Researcher: The target is acetyl-CoA carboxylase from Lacticaseibacillus.

Target sequence: MDKIELSKYSQVIYARAQELFTKHRNTRYWLTVVNERYDQQFNFFFNIVPRGQRHKSIPLHTLERYSLPLLERTVAELRSVLPVTYEFVGFTGMTWPESGRVIQYRREFDE

Starting minibinder: MELEVDFEEELEDLSEEELEELEEALIRKAEEEIKKIPLSEKYYFRFRIDLGNGPVEVHMIRHPGRFIAFIRINGKSAEARVLLKEKQ

Backbone model:
Amino acid sequence: MDKIELSKYSQVIYARAQELFTKHRNTRYWLTVVNERYDQQFNFFFNIVPRGQRHKSIPLHTLERYSLPLLERTVAELRSVLPVTYEFVGFTGMTWPESGRVIQYRREFDE
Amino acid sequence: MELEVDFEEELEDLSEEELEELEEALIRKAEEEIKKIPLSEKYYFRFRIDLGNGPVEVHMIRHPGRFIAFIRINGKSAEARVLLKEKQ
């Protein structure tokens, strides 16, 4: 995958997250991907917790094309440009179809 | 307003008493969120429930007319729908 070329899905998610990811000192940022399997969609939320303030969760995008291979590629693209922790809710017992790795509930940033 | 919980995935680690306690907690939390502010968009939040066998982490997404909850116990999770219905 070319690191400078993002799919339309990744571009939308990144553009919205970029506005929110101001990298303030004393603020925690992370991204949550929710597998709403009965609604056949993946929801992306950006989480912001400034020290001493309550958790804010901002919807970034709903991926209505319910394809795990598409999600895997989208997440891989996002990790190349958005260096935060990723949480995966609703994926227990599932594996990524291309890499074959188990989908971990919490995935720290790496390249 | 009448709230109903449907567990769409198996929660093998909970007793019947713990399941009832969890259901009541999901309903209470949904009722609390409904009273705060009407929402036109999805929003996500999480909280903990201390059950007799240990803490349970809940990830909850509000949709118009319903909530979806993911319950995590010892690394396992299940989906529950918290449905909102108007009483006639």

Modeller: All structures and binding effects here are computed predictions, not measurements.

Researcher: Is E9K/R46Q predicted to improve on the starting binder?

Modeller: No, it is a predicted step backward. Binder Glu9 and Arg46 lose their salt bridges to target Arg37 and Glu87, respectively, and neither replacement gains a firm contact. Either loss could matter. The starting binder remains the parent sequence.

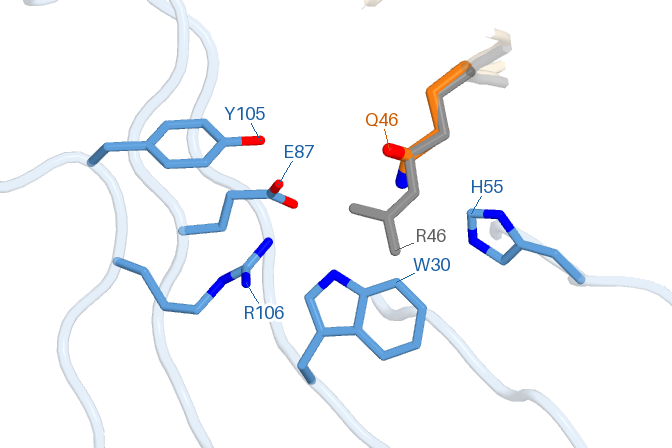
R46Q, with the old side chain gray, the new one orange, and target residues including Trp30, His55 and Glu87 blue. Only one of the repeated predictions is pictured each time, with dashes for its possible hydrogen bonds; the discussion ignores those that don't recur across predictions.

Researcher: Does E8D/E9K/Y44H/F70L help or hurt?

Modeller: It hurts predicted binding. The bridge to target Arg37 goes again. Binder His44 hydrogen-bonds to target Asn47 but loses tyrosine's contact with His55, while binder Leu70 keeps only target Val89 of phenylalanine's partners. No single substitution can be blamed.

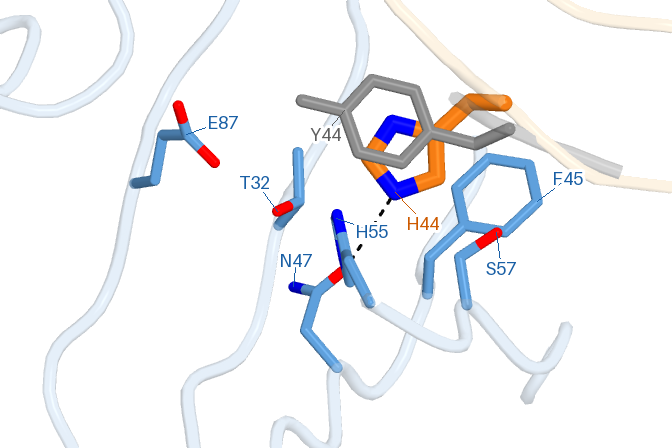
Y44H beside target Thr32, Phe45, Asn47, His55 and Ser57.

Researcher: Give me a call on R66Y/I68N: keep, cut, or indifferent?

Modeller: Indifferent; modelled binding is about flat, so the parent sequence stays. Binder Tyr66 replaces a salt bridge to target Asp39 with a hydrogen bond and packing, and binder Asn68 hydrogen-bonds to target Glu36 and Asp39. Gains and losses may cancel.

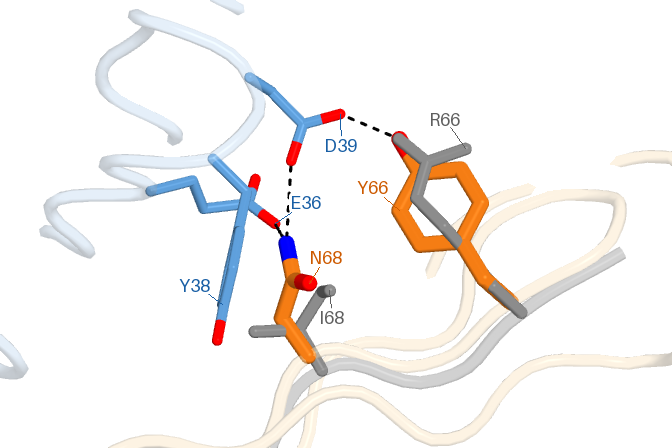
R66Y/I68N beside target Glu36, Tyr38 and Asp39.

Researcher: So if I introduce R66Y/S77E, does binding go down?

Modeller: No, it is predicted to go up, and this becomes the parent sequence. Binder Tyr66 again hydrogen-bonds to target Asp39. Binder Glu77 keeps serine's hydrogen bond to target Thr92 and adds packing and a bond to the Gly90 backbone. Its longer reach plausibly helps, though S77E is not tested alone.

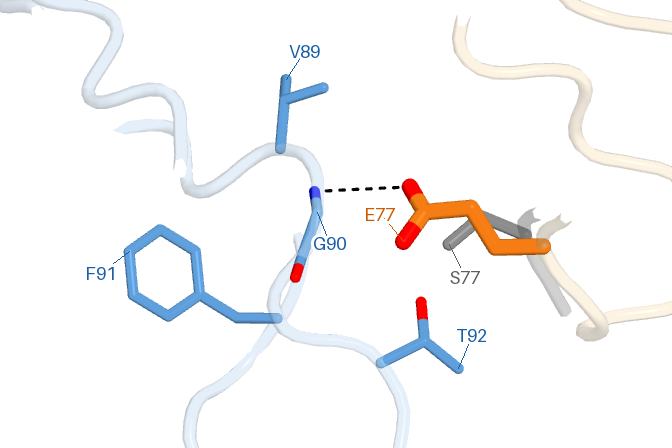
S77E beside target Val89, Gly90, Phe91 and Thr92.

Researcher: Suppose R48F/H59F were introduced. What would happen to binding?

Modeller: It would be expected to weaken. Binder position 48 loses contact with target Phe109. Binder Phe59 lies against target Thr32, Val34 and Val89, but its nonpolar ring cannot make histidine's hydrogen bond to target Tyr105, which may be part of the cost.

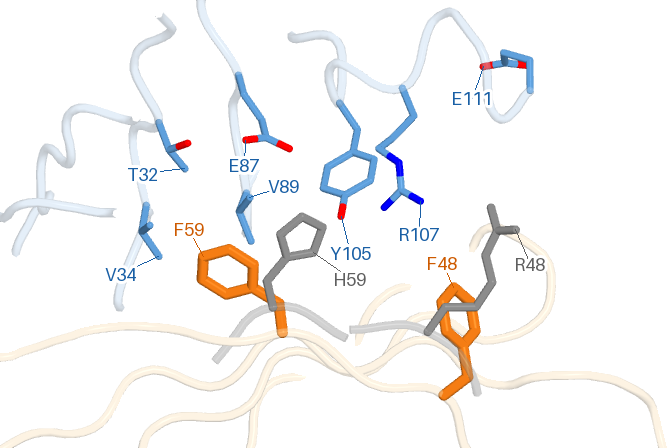
R48F/H59F beside target Thr32, Val34, Val89 and Tyr105.

Researcher: Is I61V/E79Q an improvement on the parent sequence?

Modeller: Yes, a predicted improvement, and both substitutions carry forward. Binder Val61 retains contact with target Val34 and Phe45 and adds Glu36. Binder Gln79 stays against target Tyr38 and gains hydrogen bonds to the Asn35 and Arg37 backbone, perhaps because an amide can donate as well as accept. Nearby, binder Asp6 gains a backbone hydrogen bond with target Tyr38, and binder Glu8 takes over from Glu9 in bridging to target Arg37.

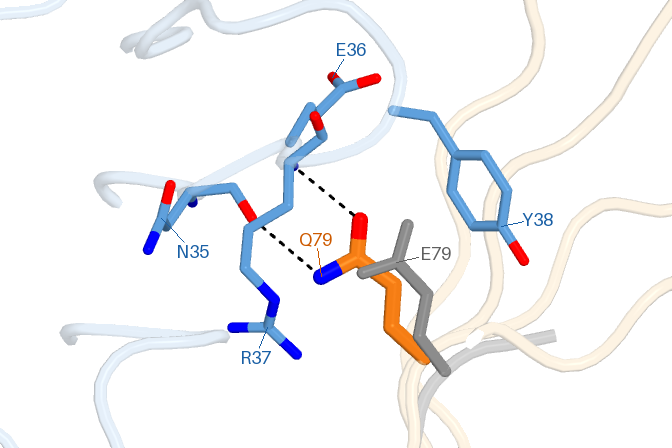
E79Q beside target Asn35, Glu36, Arg37 and Tyr38.

Researcher: Does D6E/E8R/Y44R/R81H help or hurt?

Modeller: It hurts badly in the prediction. Binder positions 6 and 8 lose their backbone bonds with target Tyr38, and binder Arg8 cannot pair with target Arg37, though binder Glu9 steps in. Binder Arg44 bridges to target Glu87 while binder Arg46 loses that partner, so the new bridges may merely replace old ones.

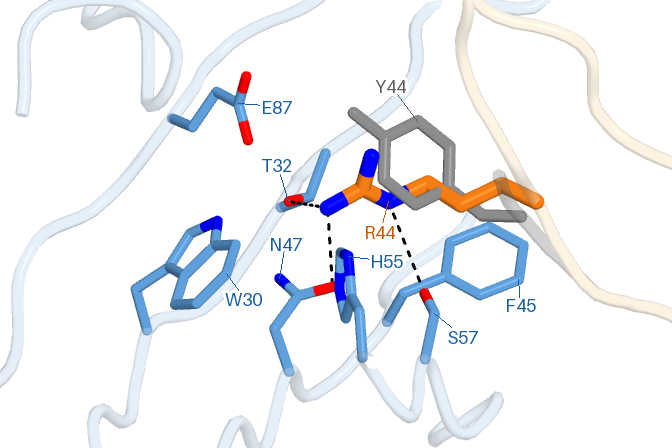
Y44R beside target Thr32, Phe45, Asn47, Ser57 and Glu87.

Researcher: Keep, cut, or indifferent on R46P/R81Q?

Modeller: Cut; predicted binding worsens sharply. Binder Pro46 touches target His55 but gives up the Glu87 salt bridge. Proline also lacks a backbone NH and may disturb its strand. Binder Gln81 still rests against target Tyr38, making proline the likelier cause.

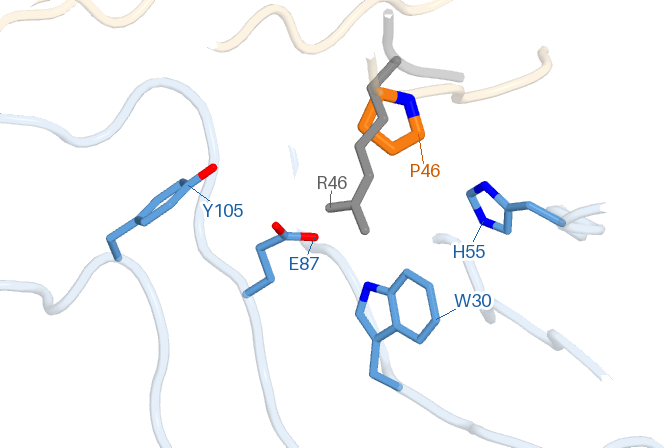
R46P beside target Trp30, His55, Glu87 and Tyr105.

Researcher: If I introduce E8R/Y66F/G75P/E77S, does binding go down?

Modeller: Yes, computed binding drops. Binder Arg8 loses the bridge to target Arg37, and binder Phe66 lacks the hydroxyl that bonds to target Asp39. Binder Ser77 gives up glutamate's bonds to the target backbone from Gly90 to Thr92, and binder Pro75 has no lasting contact. Several polar losses probably add up.

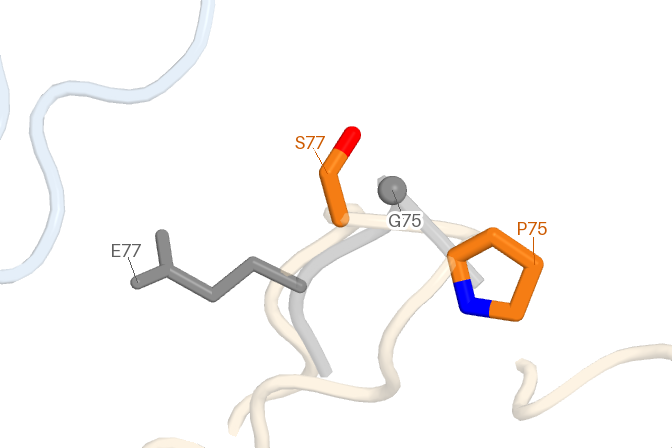
G75P/E77S, with the old binder laid onto the new pose and no target residue near enough to draw.

Researcher: Suppose F7E/Y44R/H59N/R72K were introduced. What would happen?

Modeller: Binding would be expected to weaken greatly. Binder Glu7 gains contact with target Tyr38, and binder Arg44 gains hydrogen bonds but leaves target His55. Binder Asn59 and Lys72 lose hydrogen bonds to target Tyr105 and Thr92, respectively. The new contacts apparently cannot compensate.

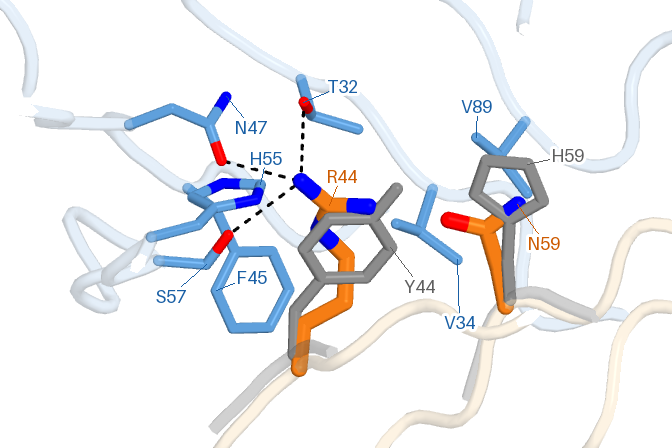
Y44R/H59N beside target Thr32, Phe45, Asn47, Ser57 and Val89.

Researcher: Is D6S/R46P predicted to improve on the parent sequence?

Modeller: No, the prediction is a step backward. Binder Ser6 loses the backbone bond with target Tyr38, and proline again removes the bridge to target Glu87. That fits a useful role for binder Arg46 without isolating it.

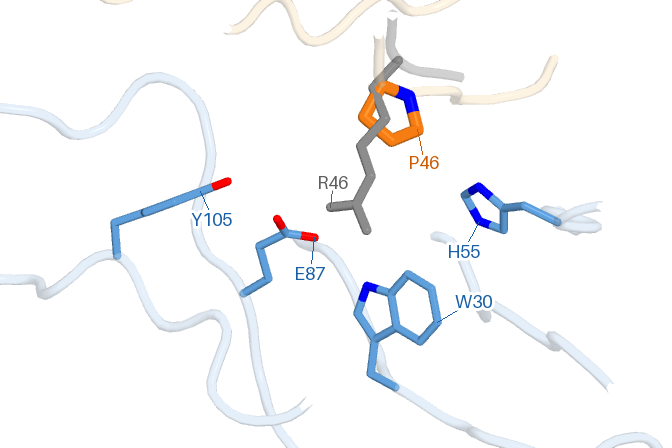
R46P with target Trp30, His55, Glu87 and Tyr105.

Researcher: Does E8A/Y44F/F70H/R81M help or hurt?

Modeller: It hurts predicted binding severely. The binder cannot be placed reliably, so there are no new contacts to interpret. In the parent sequence all four positions touch the target, and changing them together may disturb too much.

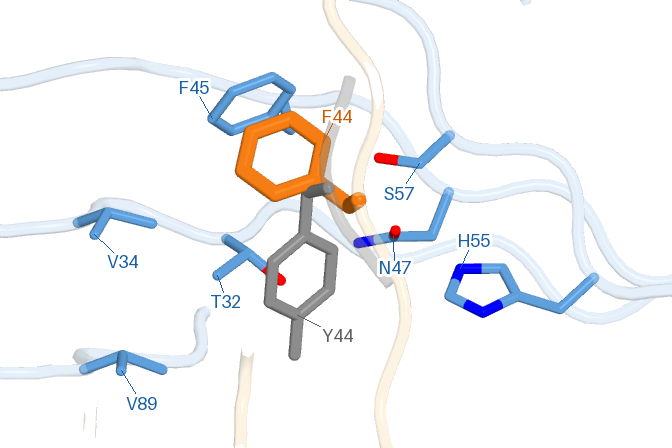
Y44F, with the variant laid onto the parent's pose beside target Thr32, Phe45, His55 and Ser57.

Researcher: Your call on D6S/E18D: keep, cut, or indifferent?

Modeller: Cut; modelled binding worsens, though the contacts explain little. Binder Ser6 keeps the backbone bond with target Tyr38 this time, and binder position 18, in a helix, has no stable contact either way. Binder Glu8 and Gln79 do lose packing against target Arg37 and Tyr38, respectively.

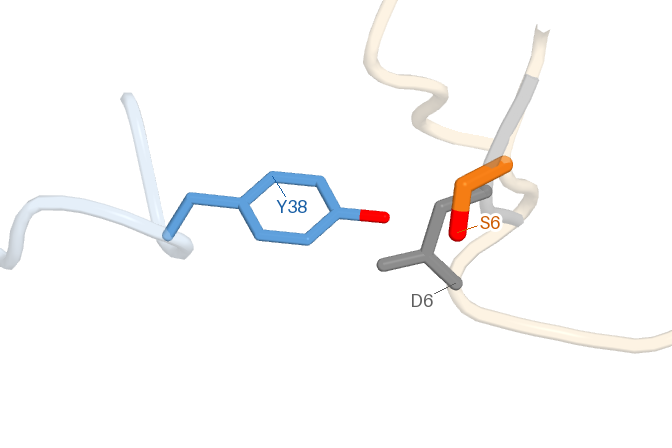
D6S beside target Tyr38.

Researcher: So with D6E/R81I, does binding go down?

Modeller: Yes, it is predicted to drop. Binder Ile81 preserves contact with target Tyr38, but binder Glu6 only grazes that residue and loses the backbone bond. The shorter aspartate may fit this spot better.

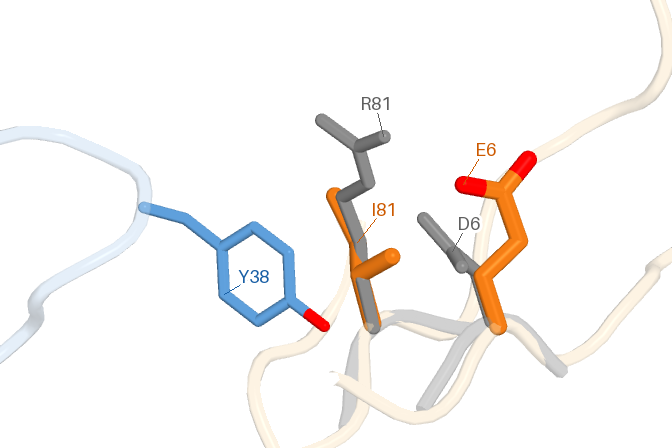
D6E/R81I beside target Tyr38.

Researcher: Suppose K42E/H59Y/R72T/E77D were introduced. How would binding respond?

Modeller: It would be expected to fall steeply. Reversing the charge at binder position 42 removes hydrogen bonds to target Asn43 and Thr62. Binder Tyr59 bonds to target Glu87 instead of Tyr105, and binder Thr72 loses its bond to target Thr92. Binder Asp77 holds target Thr92 but seems too short for Gly90 and Phe91.

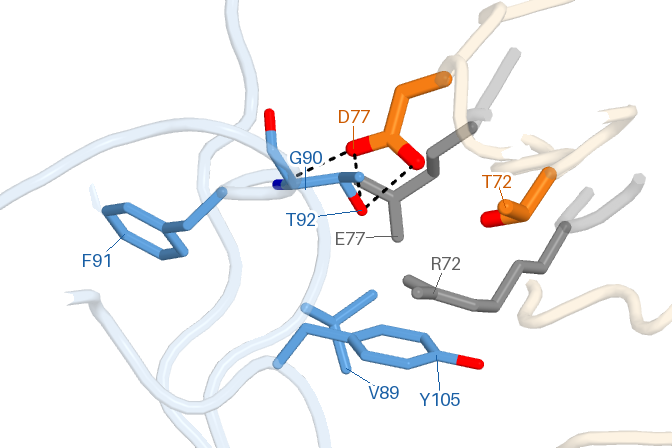
R72T/E77D beside target Gly90, Phe91, Thr92 and Tyr105.

Researcher: Is Y43V/F70V/A78Y/R81Q an improvement on the parent sequence?

Modeller: Yes, a predicted improvement, and all four carry forward. The contacts do not readily explain it. Binder Val43 only brushes the target, Tyr78 has no persistent contact, and Gln81 stays against target Tyr38. Binder Val70 keeps just target Val89 from phenylalanine's broad footprint. Binder Lys42 gains a hydrogen bond to target Gln41, binder Tyr44 reaches target Val34, and binder Arg46 no longer sits near the like-charged target Arg106, so the binder may settle more favorably overall.

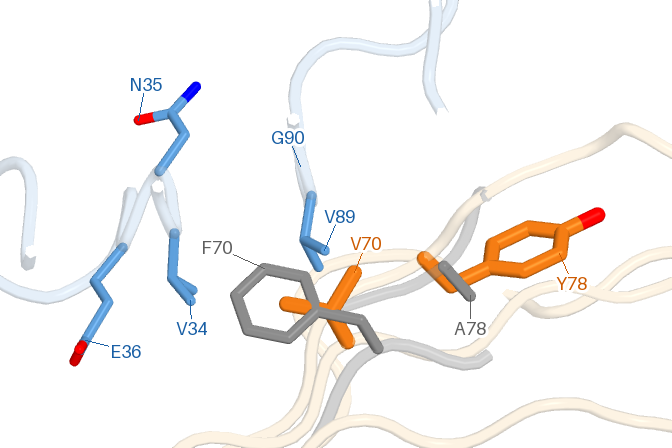
F70V/A78Y beside target Val34, Asn35, Glu36, Val89 and Gly90.

Researcher: Which design is best overall?

Modeller: That last variant, which carries Y43V/I61V/R66Y/F70V/S77E/A78Y/E79Q/R81Q. It is predicted to bind far better than the start, with a confidently modelled interface.

Final sequence: MELEVDFEEELEDLSEEELEELEEALIRKAEEEIKKIPLSEKVYFRFRIDLGNGPVEVHMVRHPGYFIAVIRINGKEYQAQVLLKEKQ

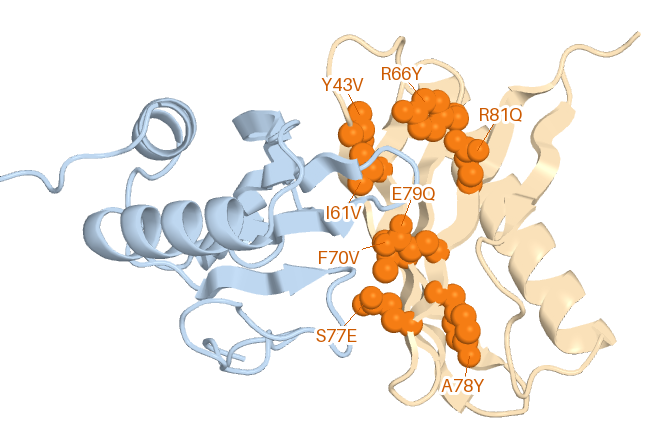
The final complex, with the target pale blue, the binder pale orange and side chains that differ from the start as orange spheres.

Researcher: What does this target want from a binder?

Modeller: The predictions favor packing against the target's strands, surrounded by polar contacts. In the middle, they favor binder Tyr44 against target Thr32, Phe45 and His55, and binder His59 for both packing and a hydrogen bond to target Tyr105. Small hydrophobic side chains suffice at binder positions 61 and 70.

At the target's loops, they favor side chains that reach the backbone: binder Glu77 for target Gly90 to Thr92, and binder Gln79 for target Arg37 and nearby Asn35. Binder Asp6, Glu8 and Tyr66 hold target Arg37 to Asp39, while binder position 81 tolerates glutamine. Long basic side chains suit binder positions 42, 46 and 72, facing target Asn43, Glu87 and Thr92, respectively.

The predictions disfavor variants with charge reversals at binder positions 8, 9 or 42, arginine at 44, proline at 46, shorter side chains at 77, or replacements for Asp6 or His59. Every variant combines substitutions, so each single-position preference remains an inference.